The target is a DUF2493 domain-containing protein from unclassified Caudoviricetes.

Target sequence: MKRLLITGSRHTVDMKTIEHRLAHEFEEHPDAVLVHGGAAGADNIAGYIWFEFGGNVEVHYANWDQYGKAAGNIRNQEMVDLGAYLCLAFPMKQSTGTFDCIKRADKAGIPVETIMLGR

Starting minibinder sequence: MSIKEKLEEIAEEYKEALAKKIKVLGYEIEIDDVSYREGLGFIKLRLKDKDGKPTKNFITLPVDEKMSIKEIREMLK

A model of the two together, with the target as the first chain:
Amino acid sequence: MKRLLITGSRHTVDMKTIEHRLAHEFEEHPDAVLVHGGAAGADNIAGYIWFEFGGNVEVHYANWDQYGKAAGNIRNQEMVDLGAYLCLAFPMKQSTGTFDCIKRADKAGIPVETIMLGR
Amino acid sequence: MSIKEKLEEIAEEYKEALAKKIKVLGYEIEIDDVSYREGLGFIKLRLKDKDGKPTKNFITLPVDEKMSIKEIREMLK
Repeated sequence: MKRLLITGSRHTVDMKTIEHRLAHEFEEHPDAVLVHGGAAGADNIAGYIWFEFGGNVEVHYANWDQYGKAAGNIRNQEMVDLGAYLCLAFPMKQSTGTFDCIKRADKAGIPVETIMLGR
Repeated sequence: MSIKEKLEEIAEEYKEALAKKIKVLGYEIEIDDVSYREGLGFIKLRLKDKDGKPTKNFITLPVDEKMSIKEIREMLK
């Protein structure tokens, strides 16, 4: 099972850019399972697009009731622990968090491509 | 200027704009690929470690063909 991990902005509306990047990925790996955290923005957009292409989508929701503020990080670590052949990150124009994500991905050994969204 | 020439110019500016920030994190960057699909360009930069060894990490700038070089510079700041 090949997993494609998605992360990114909770506020983006740039469906066109996400669709173009995912279309290329689907051409190469139509059997990949797109994995995301169920958040607004990049997660939901990517999941919808991959599903519309005919791809399989796996969602890992955070348990806010159980873990409170830590739930997102715990859910993210669960997804990383499953492994992925590629992580696609879709951050908006803020640079500091993007560079932190690069260092985390390098540590985990998962290839990361960070797509800088303008909106 | 052709769309390819515009994207190549932007790629060099993108690389230069990010180089200092990336070097502080312990990496260098190089242009990996410049592509164009259906009105949207992609400038893909590969990260290299301090010894020049390529890593598995990339930064990609999508560029709409209608974006000006000035708009792209503002986005990179």

All structures and binding effects described here are computed; none has been measured.

Design 1 makes Phe58Tyr and Asp64Glu in the binder's third strand. Phe58 pairs its backbone with target Val112 and Thr114 and rests against Glu113, while Asp64 forms a salt bridge with target Lys16. Together the changes are expected to lower affinity for the target. Tyr58 keeps the same contacts, but Glu64 loses the bridge, perhaps because its extra length misplaces the charge. Salt bridges to target Glu27 and Glu113 also disappear. The starting design remains the current lead.

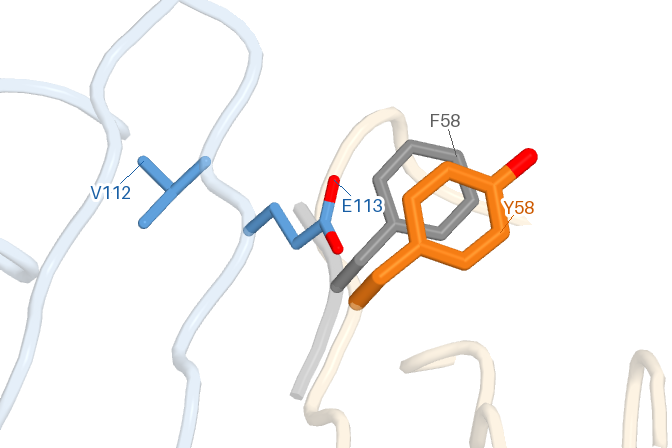
Phe58Tyr beside target Val112 and Glu113, with the old side chain gray, the new one orange and target residues blue. Only one of the repeated predictions is pictured each time, with dashes for its possible hydrogen bonds; the discussion ignores those that don't recur across predictions.

Design 2 combines Glu38Val and Thr60His. Binder loop residue Glu38 grazes target His20. Thr60, in the third strand, hydrogen-bonds to target Glu113, nestles against it and Ile115, and pairs its backbone with Thr114 and Met116. With the current lead as the baseline, the changes sharply lower predicted affinity. No reliable binding arrangement emerges; histidine may be too bulky for the threonine site.

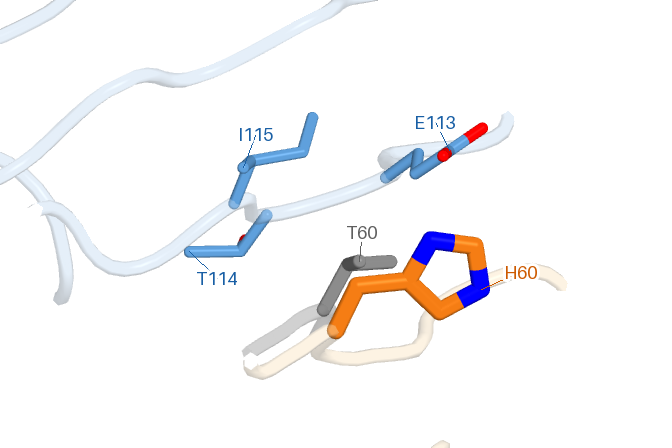
Thr60His beside target Glu113, Thr114 and Ile115.

Design 3 makes Lys21Phe and Leu25Asn in the binder's first helix, plus Phe58Ser in the pairing strand. Both helix residues lie against target Phe99, and Leu25 also reaches target Lys103. The variant is predicted to bind less tightly than the current lead. Its placement on the target is uncertain, though losing hydrophobic side chains at binder positions 25 and 58 is a plausible cost.

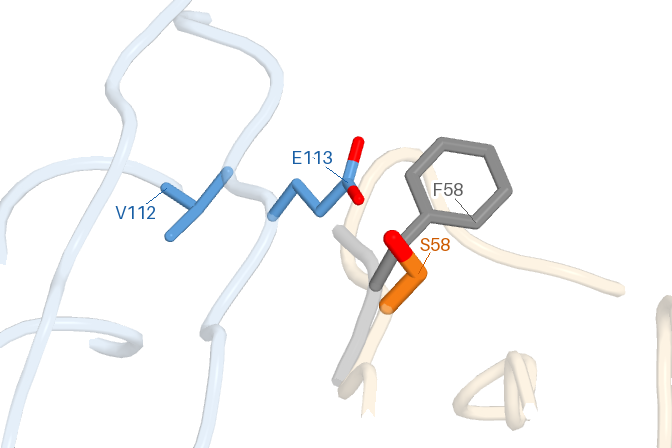
Phe58Ser beside target Val112 and Glu113.

Design 4 pairs Leu40Phe with Thr60Lys. Leu40, in the binder's second strand, contacts target helix residues Thr17 and His20; Thr60 hydrogen-bonds to target Glu113. The changes hurt predicted binding. The complex is too uncertain to assign contacts. Lysine could in principle attract Glu113, but both replacements are larger and may fit poorly.

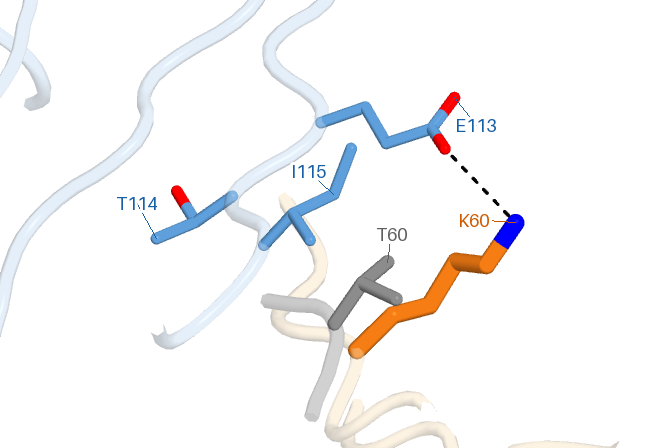
Thr60Lys beside target Glu113, Thr114 and Ile115.

Design 5 makes Ile22Tyr and Glu38Leu. Ile22, in the binder's first helix, leans on target Phe99, and Glu38 brushes target His20. Following these changes, the modelled complex shows impaired binding. Leu38 remains marginal, Tyr22 holds no lasting contact, and binder Tyr27 and Ile59 let go of target Asp106 and Ile102, respectively. The larger ring may unsettle this side of the interface.

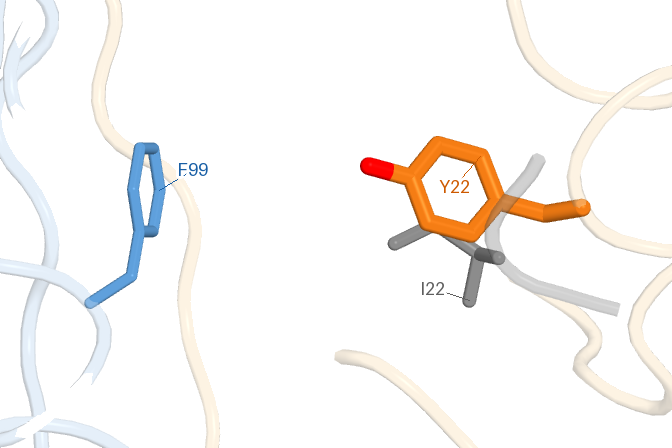
Ile22Tyr with target Phe99.

Design 6 makes Tyr14Phe and Lys21Thr in the first helix, where Tyr14 skims target Met116 and Lys21 meets target Phe99. These changes in the binder are expected to lower affinity. Phe14 settles against Met116 and Thr21 still reaches Phe99, while binder Leu40 loses target Thr17. The contacts do not clearly explain the decline.

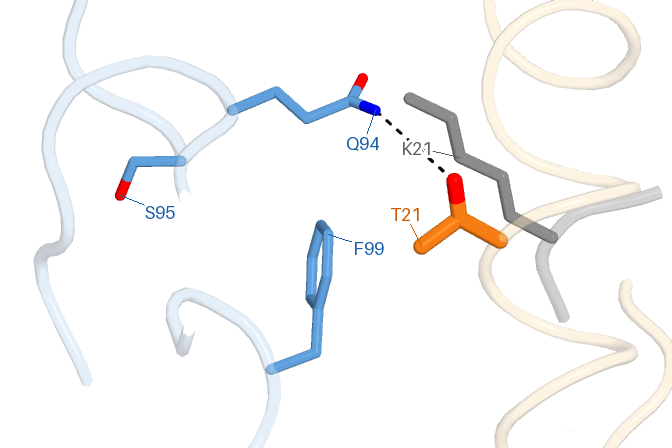
Lys21Thr with target Gln94, Ser95 and Phe99.

Design 7 combines Phe58Asp and Met75Asn. Phe58 lies against target Glu113, and Met75, in the binder's second helix, just reaches target Gly118. Relative to the current lead, the pair greatly lowers predicted affinity. No dependable complex results. Aspartate is a poor strand former and would put a negative charge beside Glu113, either of which could weaken the pairing.

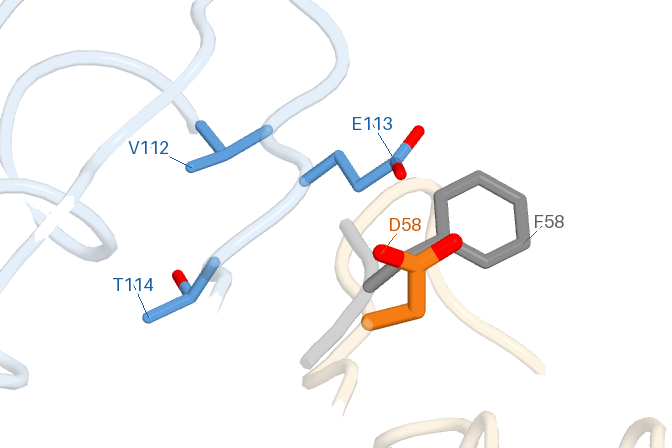
Phe58Asp with target Val112, Glu113 and Thr114.

Design 8 makes Ile22Val, at the contact with target Phe99, and Thr60Met, at the contact with target Glu113 and Ile115. The variant is predicted to bind much less tightly than the current lead. Its binding geometry is unresolved. Methionine lacks threonine's hydroxyl and strand-favoring branched shape, which may matter, although the valine could contribute too.

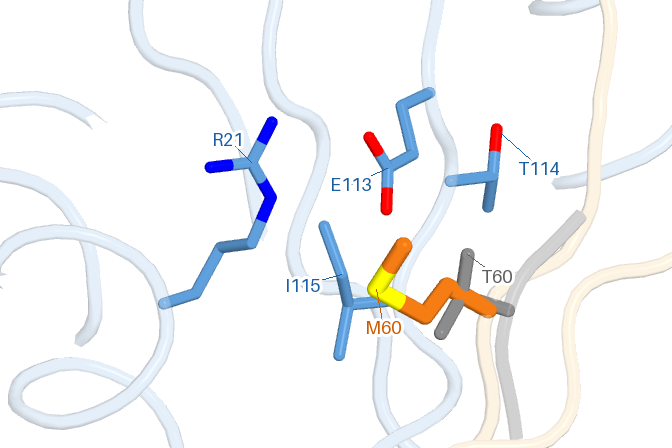
Thr60Met, with the variant laid onto the earlier design's pose, near target Arg21, Glu113, Thr114 and Ile115.

Design 9 makes Asp33Ser and Leu40Ile. Asp33, in the binder's first strand, has no persistent target partner; Leu40 touches target Thr17 and His20. The changes help predicted binding, and this design becomes the current lead. Ser33 stays unengaged, while Ile40 keeps both contacts and adds target Lys16. Isoleucine branches close to the backbone, which may suit both its own strand and the facing helix, though its effect is not isolated.

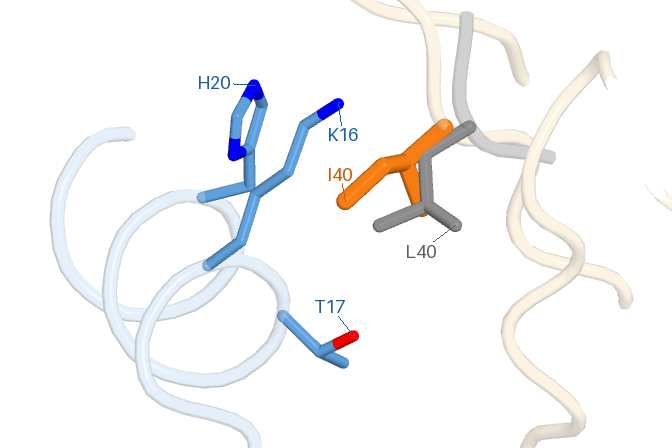
Leu40Ile beside target Lys16, Thr17 and His20.

Design 10 combines Glu38Asp and Thr60Tyr. In the current lead, the Glu38 backbone hydrogen-bonds to target His20, and the Thr60 side chain to target Glu113. Following the changes, the modelled complex shows severely impaired binding. Tyr60 preserves the strand pairing, but both of those hydrogen bonds vanish and binder Phe58 loses contact with Glu113. Tyrosine's hydroxyl probably sits too far out to replace threonine's.

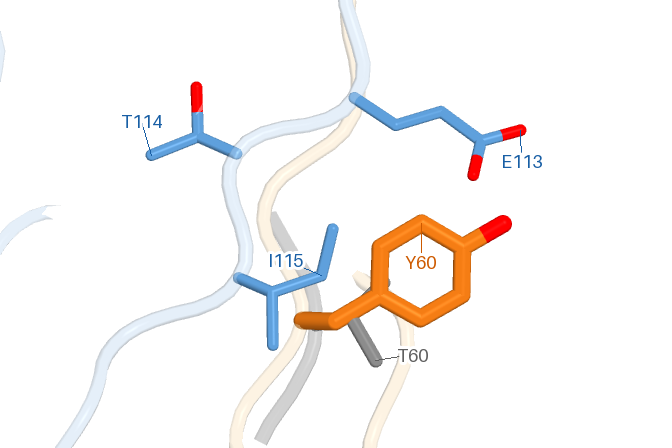
Thr60Tyr beside target Glu113, Thr114 and Ile115.

Design 11 makes Phe42Ala, Asn57Arg and Asp64His. Phe42, in the second strand, covers target His20 and Arg21. In the third, Asn57 hydrogen-bonds to target Asp106 and the Val112 backbone, and Asp64 bridges to target Lys16. These binder changes are expected to lower affinity substantially. The binder cannot be placed reliably, perhaps because an aromatic contact, hydrogen bonds and a charge pair are disturbed at once.

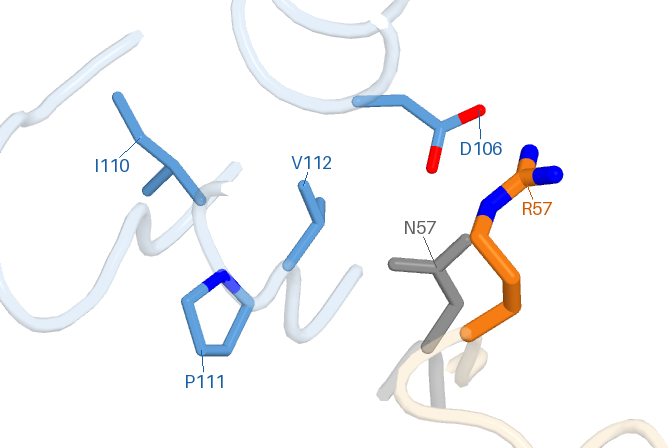
Asn57Arg, with the variant laid onto the earlier design's pose, near target Asp106, Ile110, Pro111 and Val112.

Design 12 makes Ile3Leu and Ile22Leu in the binder's first helix. Neither isoleucine consistently touches the target in the current lead. Against that baseline, the changes raise predicted affinity, and both are carried forward. Leu3 remains out of contact, while Leu22 meets target Phe99. Leucine's shape may reach the ring more easily, and its greater preference for helices may help at either position.

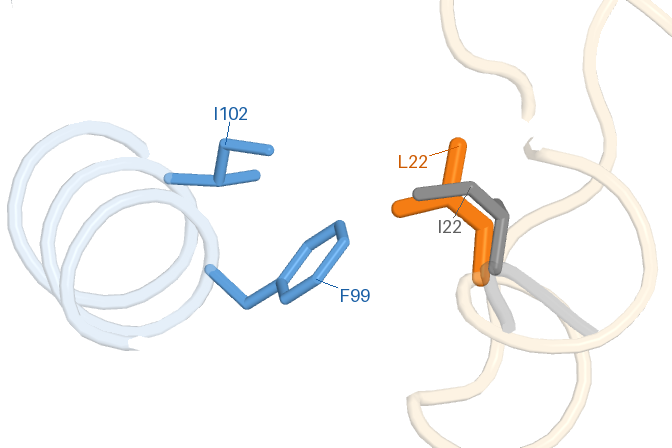
Ile22Leu, with the old binder laid onto the new pose, near target Phe99 and Ile102.

Design 13 combines Tyr14Phe, Glu38Lys and Ile69Leu. Tyr14 and Glu38 only graze target Met116 and His20, respectively, and Ile69, in the binder's second helix, has no regular target partner. The variant is predicted to bind more tightly than the current lead and replaces it. Phe14 rests on Met116, the Lys38 backbone hydrogen-bonds to His20, and binder Arg37 also closes against that histidine. A less polar ring plausibly suits methionine, but Tyr14Phe also appears in the unsuccessful design 6, and no single change can take the credit.

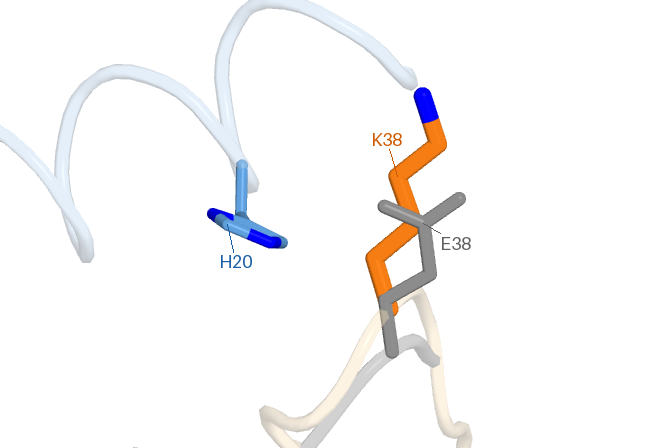
Glu38Lys beside target His20.

Design 14 pairs Phe42Leu with Thr60Met. Phe42 lies over target His20 and Arg21, and Thr60 engages target Glu113 and Ile115. The changes badly hurt predicted binding. Leu42 falls out of contact, and Met60 keeps the backbone pairing but loses Ile115 and the hydrogen bond to Glu113. Binder Arg37 and Lys38 also release the target helix. New contacts around target Asp106, Val112 and Thr114 apparently cannot compensate.

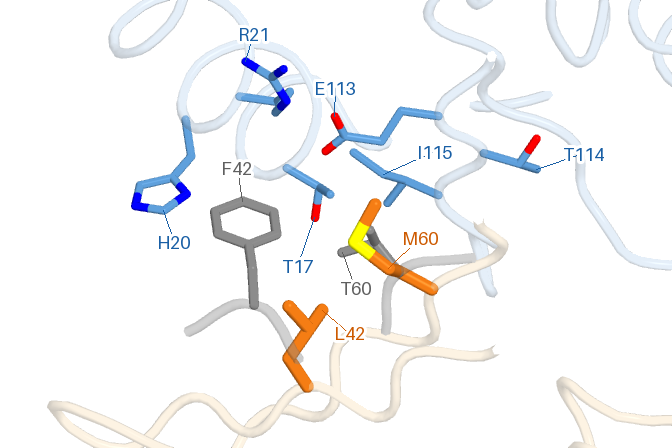
Thr60Met and Phe42Leu with target Thr17, His20, Arg21, Glu113, Thr114 and Ile115.

Design 15 makes Arg37Tyr and Asn57Ser. Arg37, in the binder's first strand, touches target His20 and forms a salt bridge with Glu27; Asn57 hydrogen-bonds to target Asp106. Following the changes, the modelled complex shows much weaker binding. Tyr37 contacts target His20, Ala23 and Glu27, but offers the last only a neutral hydrogen bond. Ser57 seems too short to bond with Asp106, and binder Lys44 loses its bridge to target Glu113. These polar losses likely outweigh the added packing.

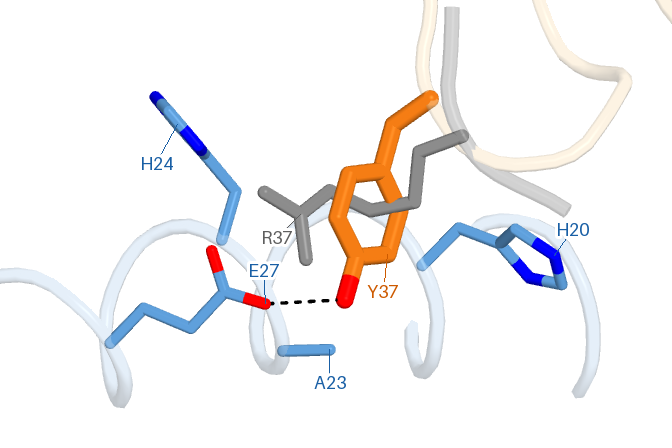
Arg37Tyr with target His20, Ala23, His24 and Glu27.

Design 16 makes Leu22Lys and the reversal Ile40Leu. Leu22 has no stable target contact in the current lead, while Ile40 spans target Lys16, Thr17 and His20. These binder changes are expected to lower affinity greatly. Leu40 misses Lys16, binder Asp64 loses its bridge to that lysine, and binder Lys38 loses its bond to His20. This fits a preference for isoleucine at position 40, although Lys22, still off the target, may disturb the binder's own packing.

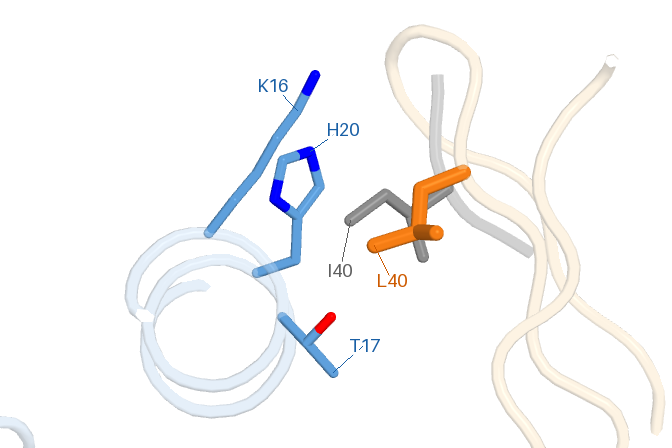
Ile40Leu with target Lys16, Thr17 and His20.

Design 17 combines Arg37Ser and Thr60His. Arg37 holds target His20 and Glu27, and Thr60 hydrogen-bonds to target Glu113. With the current lead as the baseline, the pair steeply lowers predicted affinity. Ser37 no longer engages the target. His60 retains the packing and backbone pairing but not the bond to Glu113. Losing polar anchors on both the target's helix and its strand probably explains the drop.

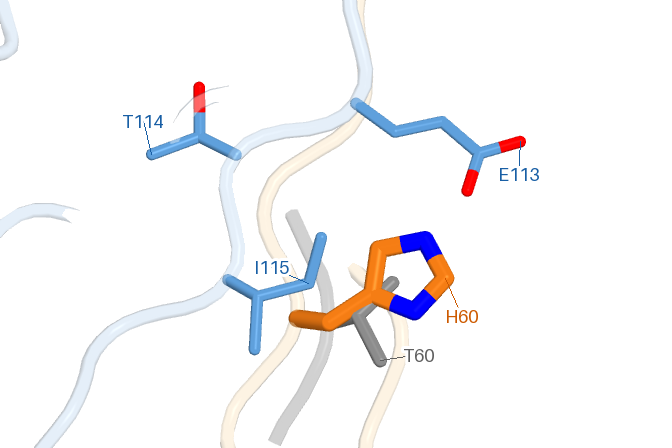
Thr60His with target Glu113, Thr114 and Ile115.

Design 18 makes Phe42Tyr, Ile59Val and Met75Asp. Phe42 sits against target His20 and Arg21, third-strand Ile59 against target Met116, and Met75 lightly brushes target Lys93 and Met116 through Gly118. The variant is predicted to bind less tightly than the current lead. Val59 keeps its contact and Asp75 gains a salt bridge to target Arg119, but Tyr42 only skims its partners, and binder Arg37 and Lys38 lose their hold on His20. The added hydroxyl may keep the ring from seating.

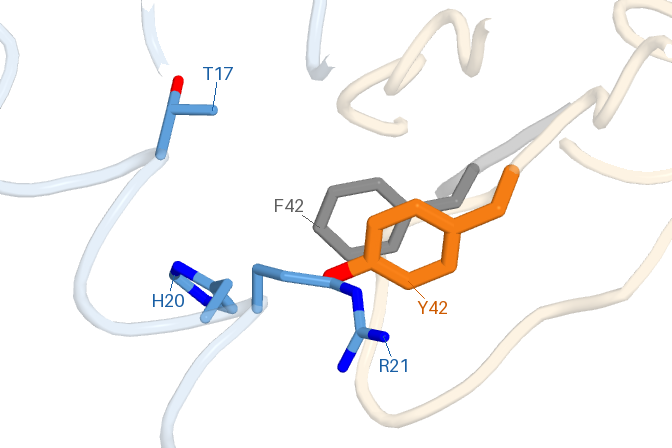
Phe42Tyr with target Thr17, His20 and Arg21.

Design 19 pairs Phe58Asp with Lys77Gln. Phe58 rests against target Glu113, and the binder's terminal Lys77 hydrogen-bonds through its backbone to target Lys93. The changes strongly hurt predicted binding. Gln77 keeps that bond and Asp58 keeps the strand pairing, but its packing against Glu113 is gone, as are the links from binder Arg37 and Lys38 to the target helix. As in design 7, repulsion between aspartate and Glu113 is a likely contributor.

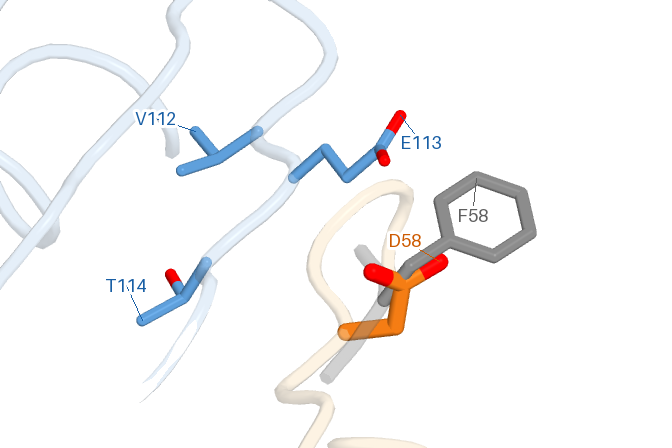
Phe58Asp beside target Val112, Glu113 and Thr114.

The best design overall is design 13, which is predicted to bind far better than the start. It carries Ile3Leu, Tyr14Phe, Ile22Leu, Asp33Ser, Glu38Lys, Leu40Ile and Ile69Leu, and its interface is modelled with confidence.

Final sequence: MSLKEKLEEIAEEFKEALAKKLKVLGYEIEIDSVSYRKGIGFIKLRLKDKDGKPTKNFITLPVDEKMSLKEIREMLK

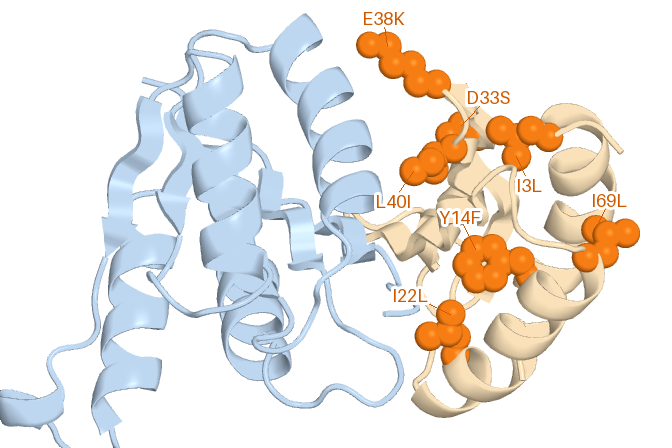
The whole final complex, with the target pale blue, the binder pale orange and side chains that differ from the start as orange spheres.

The predictions favor a binder that pairs its backbone, at positions 56, 58 and 60, with target Val112, Thr114 and Met116. Because changes always come in groups, individual side-chain preferences are inferences. Around target Glu113, the favored binder residues are a small, hydrogen-bonding Thr60, an aromatic Phe58 and a positive Lys44. Binder Asn57 supplies a hydrogen bond to target Asp106, while nonpolar Phe14, Ile59 and Pro62 meet target Met116.

Along the target helix, the predictions favor a branched Ile40 and an unsubstituted Phe42 ring in the binder, with a backbone hydrogen bond from Lys38 to target His20. Salt bridges flank this patch, from binder Arg37 to target Glu27 and from binder Asp64 to target Lys16. Leucines in the binder's helices also accompany predicted gains, even without lasting target contacts. The changes to avoid are larger side chains at binder position 60, aspartate or serine at 58, smaller or hydroxyl-bearing residues at 42, and replacements that give up the flanking salt bridges.